# Nanobody substitutions at a site on Caenorhabditis elegans profilin-1

This site on profilin-1 (pfn-1), an actin-binding protein of Caenorhabditis elegans, posed a problem of mixed chemistry. Nonpolar and aromatic side chains lay among lysines, arginines and a glutamate, so a binder had to cover hydrophobic surface while leaving charges and loop backbone either paired or in water. All structures and outcomes described here were computed, and no affinity was measured.

Target sequence: MSGWNAYIDTMTAAAPSIKRCAIVGAADGSVWARTEADNVFKASEEELKTFVALFNDVTQVPAKGADIEGVHYVVPRTEESLIFGKKENTGFFAVKTKSAVLIAVYEGPNEVAAQVRKAVESMQTYLNNAGY

Starting nanobody: EVQLVESGGGLVQPGGSLTLSCAASGFTFDDYALAWYRQAPGKKRELVAGISSGGDTVYMDSVKGRFTISRDNAKNSVYLQMNSLRAEDTAVYYCAAPDSSGYGFDYWGQGTLVTVSS

Computed backbone of the complex, before any changes:
Amino acid sequence: MSGWNAYIDTMTAAAPSIKRCAIVGAADGSVWARTEADNVFKASEEELKTFVALFNDVTQVPAKGADIEGVHYVVPRTEESLIFGKKENTGFFAVKTKSAVLIAVYEGPNEVAAQVRKAVESMQTYLNNAGY
Amino acid sequence: EVQLVESGGGLVQPGGSLTLSCAASGFTFDDYALAWYRQAPGKKRELVAGISSGGDTVYMDSVKGRFTISRDNAKNSVYLQMNSLRAEDTAVYYCAAPDSSGYGFDYWGQGTLVTVSS
């Protein structure tokens, strides 16, 4: 019953607009869990290592944007443990926990983005409280 | 407090060009990404182009190579140069800026209408 896949299921159930998501190690971007099958989260090891390193100084991210799954996003702003990006009718939210980065890629307008943010931040809080 | 005022819309023939302008105030313009959105009749708003605080850009696929977003920080202004216009580019175009506590581009202007018609 345990496993990182259950957290993937929890986030996608909380925000149905999430198309792909992953939980990756904050130190190295190693994939702990991701959406699979028809909605595989496809990011390279090198891309994820670069992506999680953005959390070392989030204040630099809005100047240069961010890449996930080979897609470049504009980053409107950041918070200490939150990076989010926009491209066309898609976007992502990424939050850092003690040990991990949660990444959710979604489709939809800004109204949907609020639901996605809530889902990933709720999981961020849960994992932090559990020591992760 | 935040104000975004678009201008430059109008009627243009297919293949023509327009430059949209957006004057911004009420926030520290240099620190934020800015975007142009559009909304065609009966459709949802869609992000056309975004520009980071450092000048990096993102475009929707259908406008890439035809539209250019730019910013002039000295004038607190963002621009959208639209070339090779097509009928499907007909829409109200909105300048957008992020809210410091929001989840995207949350502040919007009133919009400027672009009509591409033969």

Numbering runs sequentially along each chain and follows no antibody scheme. In the starting model, the binder's CDR2 lay against target Pro62 to Lys64 and His72 to Val74, while CDR1 met target Pro76. CDR3 reached from target Pro76 and Arg77 to the helix bearing Asn110 and Arg117, and the framework met target Lys87 and Glu88. Each trial was compared with the parent, the best design up to that point, and all substitutions were in the binder.

Trial 1. D99K, S101P and G102D greatly reduced predicted binding, and the parent was kept. The three original CDR3 residues had made backbone hydrogen bonds to target Arg77, Arg117 or both, whereas the variant could not be placed reliably. Adding a proline and removing a glycine may have distorted the loop, although no single substitution could be blamed.

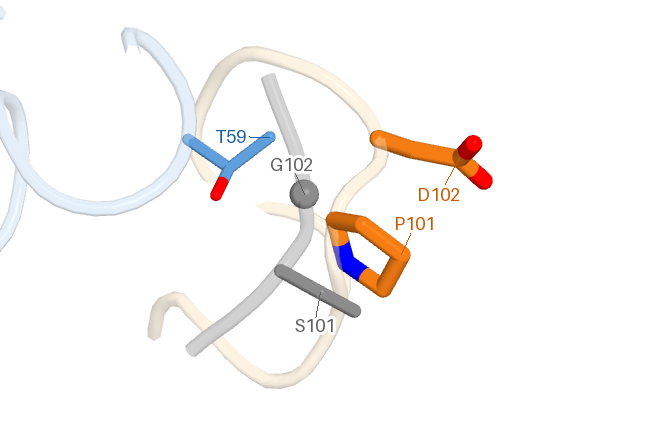
G102D and S101P near target Thr59, with the old binder laid onto the new pose, old side chains in gray, new ones in orange and target residues in blue. Dashes in these pictures mark polar contacts in a single prediction; some don't hold up in repeat predictions, and the text doesn't count them.

Trial 2. With D99L, S100P and S101E, the modelled interaction got weaker, so the starting design remained the parent. Binder Asp99 and Ser100 had bonded to target Arg77 through their backbones, as Ser101 had to target Arg117. No dependable arrangement emerged for the variant, leaving the cause unresolved.

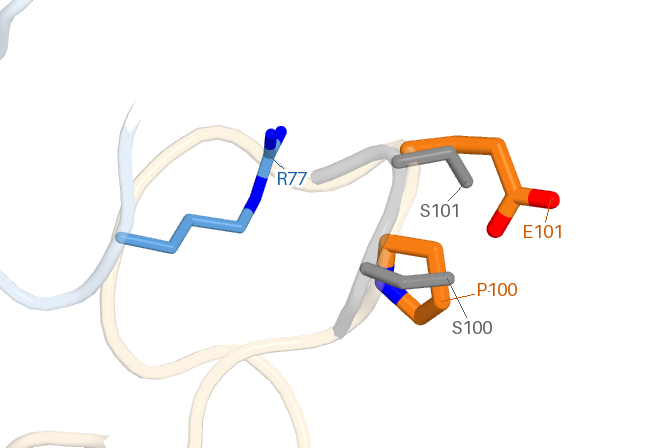
S100P and S101E beside target Arg77.

Trial 3. Y32W, D99S, S100P and S101E slightly improved predicted binding, and all four were carried forward. Binder Ser99 and Pro100 kept the backbone bonds to target Arg77, and Trp32 only grazed target Pro76, as tyrosine had. Binder Glu101 lost the serine's backbone bond to target Arg117 and merely brushed Arg77. Since trial 2 shared S100P and S101E, the difference lay in Trp32, in serine rather than leucine at 99, or in both. The contacts did not explain the gain.

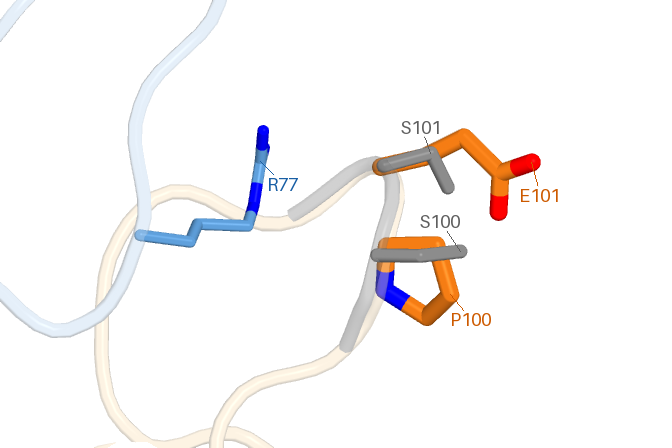
S100P and S101E shown with target Arg77.

Trial 4. The combination of W32Y, S99R and G102D was far less likely to bind, by the model, and was dropped. In the parent, binder Ser99 and Gly102 both made backbone bonds to target Arg77, but the variant had no trustworthy placement. G102D had also been present in trial 1, suggesting that the loop depended on glycine's small size or flexibility.

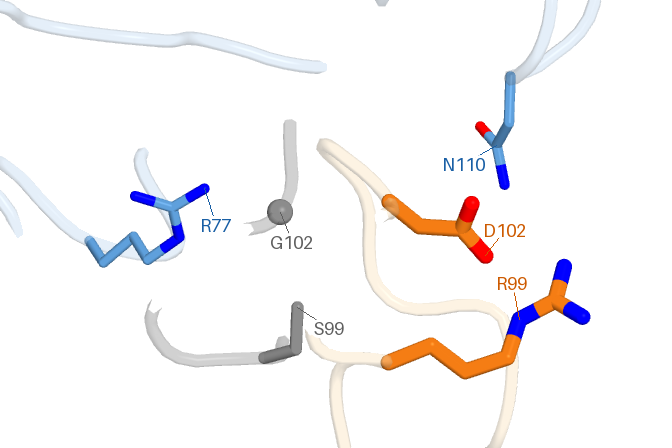
G102D and S99R with target Arg77 and Asn110.

Trial 5. W32Y and S99R weakened the modelled interaction, and the parent stayed. Binder Tyr32 had no consistent target contact, while Arg99 preserved the backbone bond to target Arg77. A long, positive side chain may have been unwelcome near this basic surface. The loss was smaller than in trial 4, which differed only by G102D, so that substitution had done additional harm.

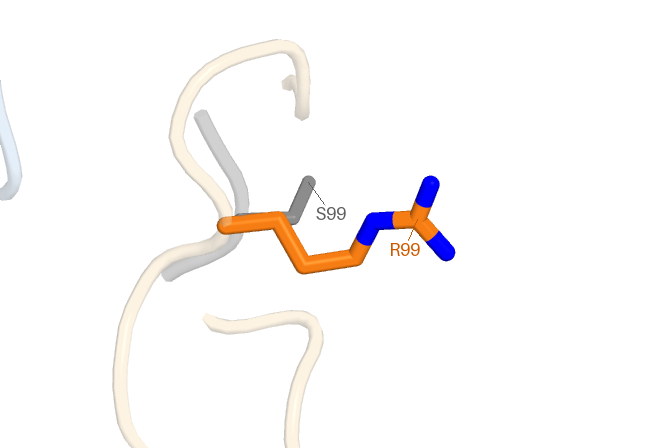
S99R, with no target residue close enough to be drawn.

Trial 6. S52G alone made the modelled interaction much stronger and gave the new parent. Binder Ser52 had rested against target Ala63 and hydrogen-bonded to its backbone, whereas Gly52 only skimmed target Pro62, Ala63 and Val74. Elsewhere, binder Ala33 gained a backbone-to-backbone hydrogen bond with target Pro76, and binder Pro98 came against target Arg77. Removing the side chain probably let neighbouring loops settle closer, which would have been worth more than the serine's own hydrogen bond.

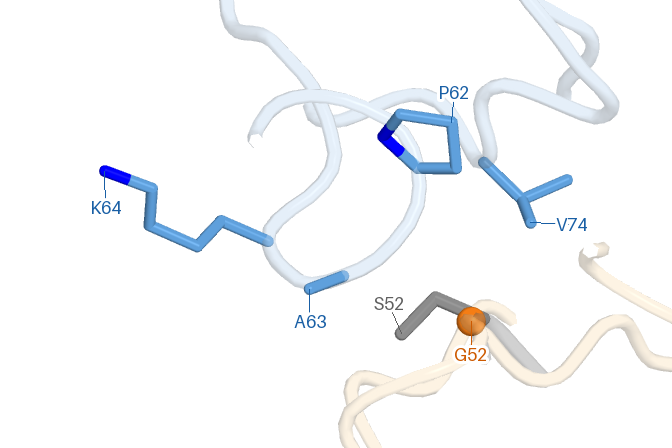
S52G among target Pro62, Ala63, Lys64 and Val74.

Trial 7. After W32Y, G52S and P100W, predicted binding fell sharply, and none was retained. Binder Trp32 and Gly52 had made only light contacts, and Pro100 a backbone bond to target Arg77. The variant's position on the target was uncertain. Reversing the glycine substitution of trial 6 was the likeliest cause, though the other two may have contributed.

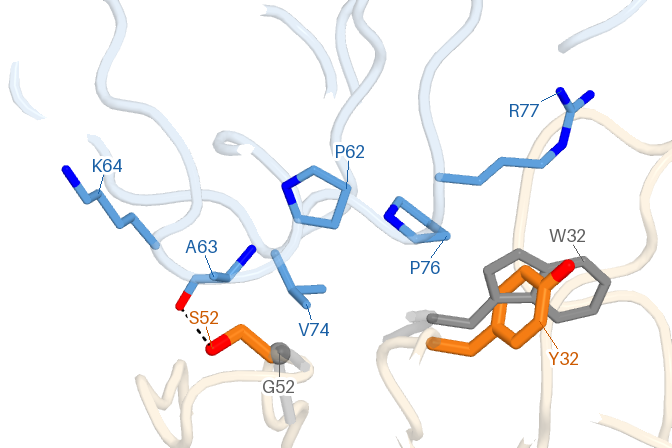
G52S and W32Y with target Pro62, Ala63, Lys64, Val74, Pro76 and Arg77.

Trial 8. W32Y, A33G and G52S left the design much less likely to bind, by the model, and the parent stood. No reliable complex was predicted. Besides restoring the serine, this variant removed the methyl group of binder Ala33, a residue that had both packed against target Pro76 and bonded to its backbone. The cost of that removal could not be separated from the rest.

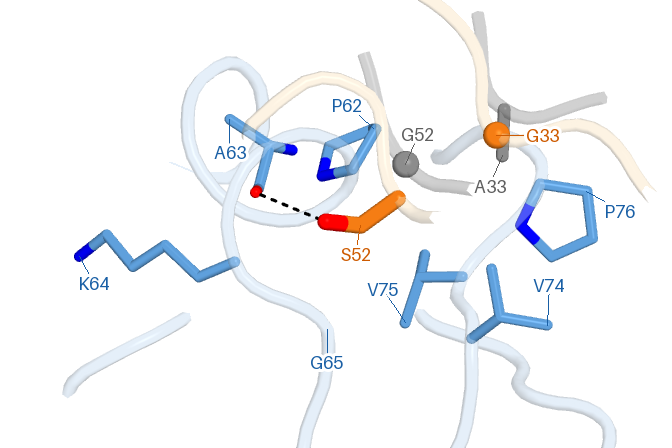
G52S and A33G with target Pro62 to Gly65 and Val74 to Pro76.

Trial 9. W32Y, G52S and P100Y greatly weakened the modelled interaction and were discarded. As in trial 7, an aromatic residue replaced the binder proline whose backbone had bonded to target Arg77, and no convincing placement was found. Trials 7 to 9 all shared W32Y and G52S, so they gave no independent verdict on aromatics at 100.

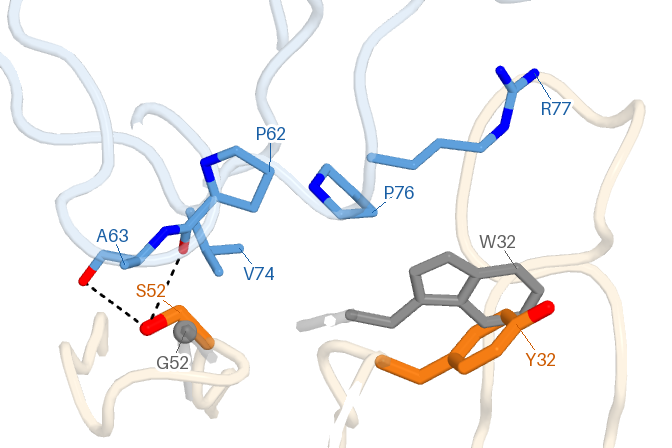
G52S and W32Y near target Pro62, Ala63, Val74, Pro76 and Arg77.

Trial 10. W32V and D56Y left predicted binding about the same, and the parent was kept. Binder Val32 grazed target Pro76 and Arg77 as tryptophan had. Binder Tyr56 retained the packing and hydrogen bond with target His72 but lost the contact with Lys64. Among other shifts, binder Tyr103 gained packing against target Leu82 and Phe84, while binder Leu47 lost it against target Lys87 and Glu88. Gains and losses may have cancelled.

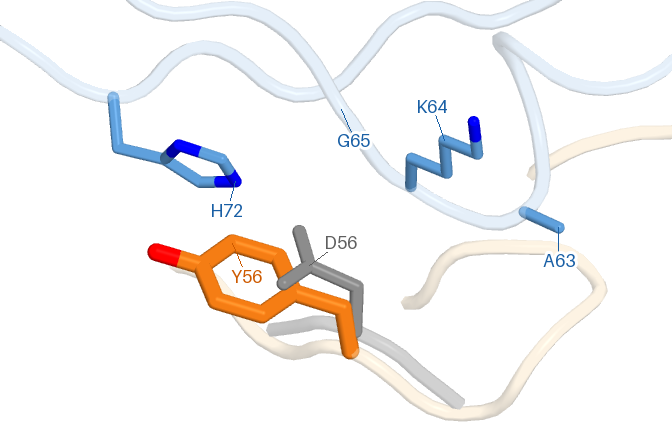
D56Y with target Ala63, Lys64, Gly65 and His72.

Trial 11. With L34M and E101S, the modelled interaction was essentially unchanged, and the pair was not adopted. Neither leucine nor methionine at binder position 34 touched the target consistently. Binder Glu101 had only brushed target Arg77 and Arg117, and Ser101 still brushed Arg77, suggesting that the charge contributed little. Nearby, binder Tyr103 exchanged some contacts and gained a hydrogen bond to target Arg117, without net benefit.

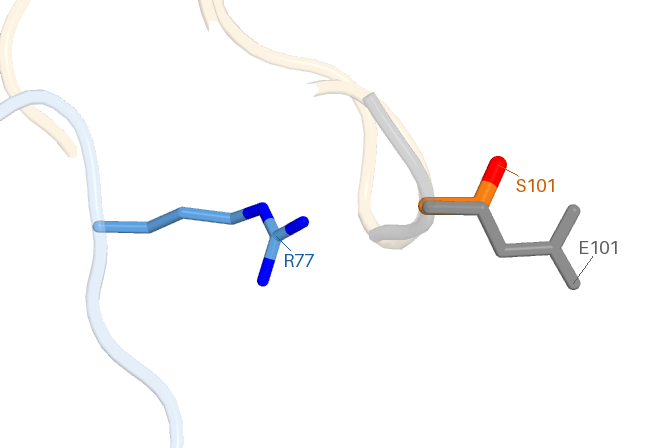
E101S beside target Arg77.

Trial 12. W32Y, I51V and S53T improved predicted binding, and this variant became the parent. Binder Tyr32 now packed against target Arg77, which tryptophan had hardly reached. Binder Thr53 kept the serine's hydrogen bonds to the backbone of target Pro62 and Ala63 and added packing against Pro62, plausibly through its extra methyl group. Binder Val51, like isoleucine, scarcely met target Val74. Either new contact could have helped, and the result showed that W32Y, present in several earlier losses, was acceptable in this setting.

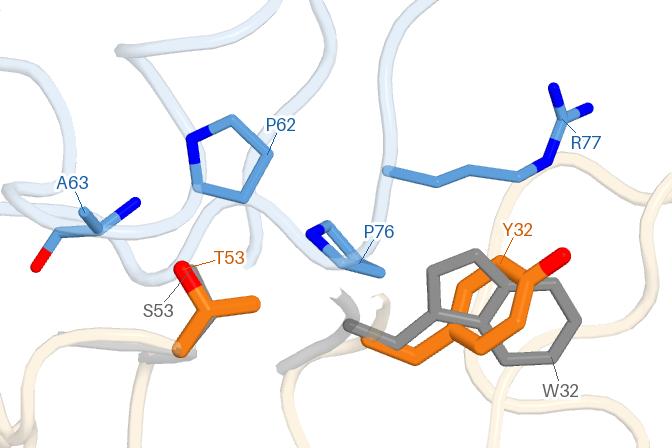
S53T and W32Y with target Pro62, Ala63, Pro76 and Arg77.

Trial 13. A variant carrying G54A and P100E was about as likely to bind as the parent, by the model, and did not replace it. Binder Ala54 rested against target Ala63, where glycine had made only glancing contact, and binder Glu100 kept the backbone bond to target Arg77. Binder Phe105 lost its backbone bond to target Asn110, perhaps offsetting the added packing.

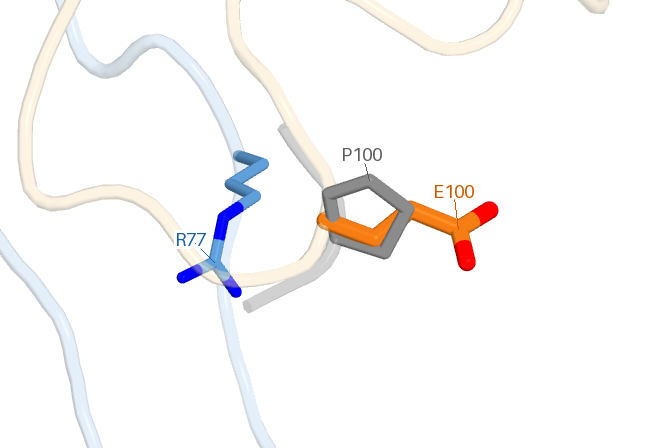
P100E beside target Arg77.

Trial 14. L34M, G54A and P100E made the modelled interaction slightly stronger, and all three were carried forward. Binder Ala54 and Glu100 made the same contacts as in trial 13, but the bond from binder Phe105 to target Asn110 survived. Only L34M distinguished the two variants. Because Met34 had no stable target contact, its effect was presumably indirect, and no benefit had been apparent when it accompanied E101S in trial 11.

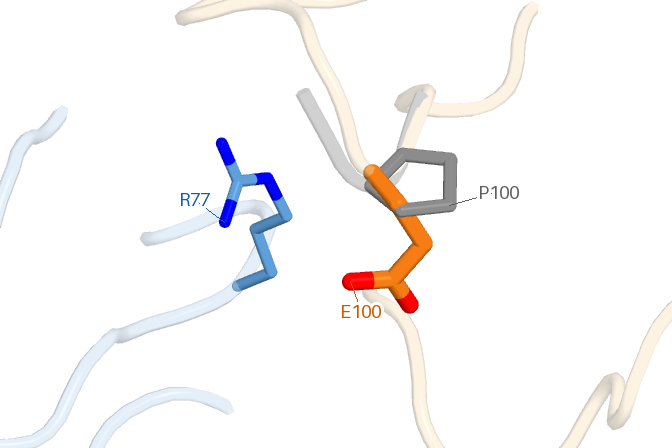
P100E shown with target Arg77.

Trial 15. F105A greatly reduced predicted binding, and the parent was retained. Binder Phe105 had packed against target Val74, Pro76 and Lys86 while its backbone bonded to Asn110. With alanine, the binder could not be positioned with confidence. A methyl group was probably too small to cover the patch offered by the valine, the proline and the hydrocarbon part of the lysine.

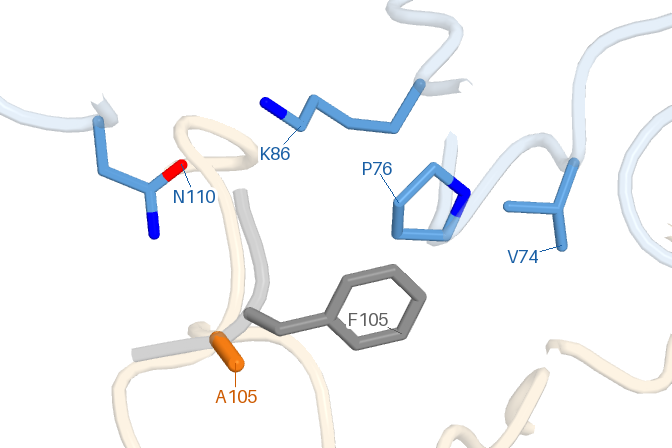
F105A with target Val74, Pro76, Lys86 and Asn110.

Trial 16. A33W made the design far less likely to bind, by the model, and was rejected. Binder Ala33 had sat against target Pro76, close enough for their backbones to hydrogen-bond, and the tryptophan variant yielded no reliable complex. So close an approach probably left no room for an indole ring.

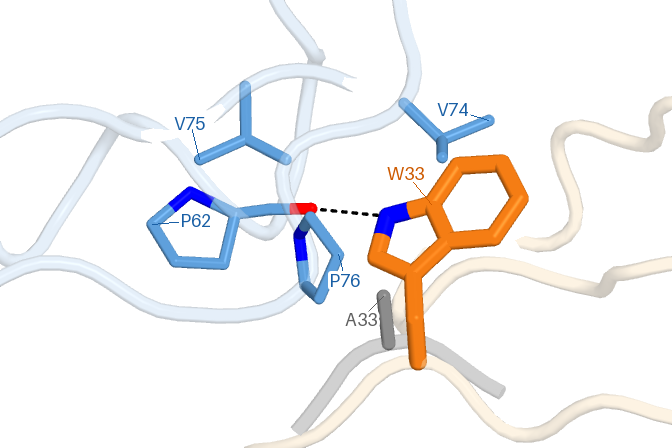
A33W with target Pro62, Val74, Val75 and Pro76.

The best design overall came from trial 14. It differed from the start by L34M, I51V, S52G, S53T, G54A, D99S, S100E and S101E, and had a confidently modelled interface and greatly improved predicted binding.

Final sequence: EVQLVESGGGLVQPGGSLTLSCAASGFTFDDYAMAWYRQAPGKKRELVAGVGTAGDTVYMDSVKGRFTISRDNAKNSVYLQMNSLRAEDTAVYYCAAPSEEGYGFDYWGQGTLVTVSS

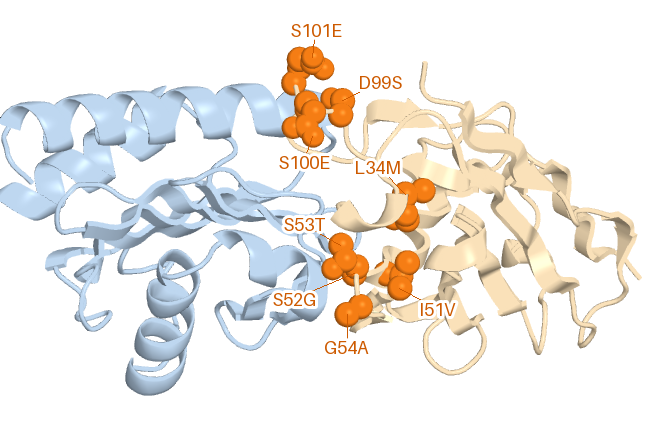
The whole final complex, with the target in pale blue, the binder in pale orange and side chains that differ from the start as orange spheres.

The predictions favored a close fit around target Val74 and Pro76, with a large aromatic at binder position 105, a small alanine at 33 and glycine at 52. Single substitutions supported each of these. Binder Tyr32 against target Arg77, and binder Thr53 and Ala54 against target Pro62 and Ala63, were favored only as parts of combinations. CDR3 hydrogen-bonded to target Arg77 through the backbone at 99, 100 and 102, so loop shape appeared to matter more than charge pairing. Serine suited 99, proline or glutamate suited 100, and glycine suited 102. Binder Leu47, Val58, Met60, Asp61, Pro98 and Tyr103 also carried contacts but were never varied.

The predictions argued against bulk at binder position 33, a return to serine at 52, aspartate at 102 and loss of the ring at 105. Less certainly, they disfavored lysine, arginine and leucine at 99, each of which appeared only alongside other substitutions.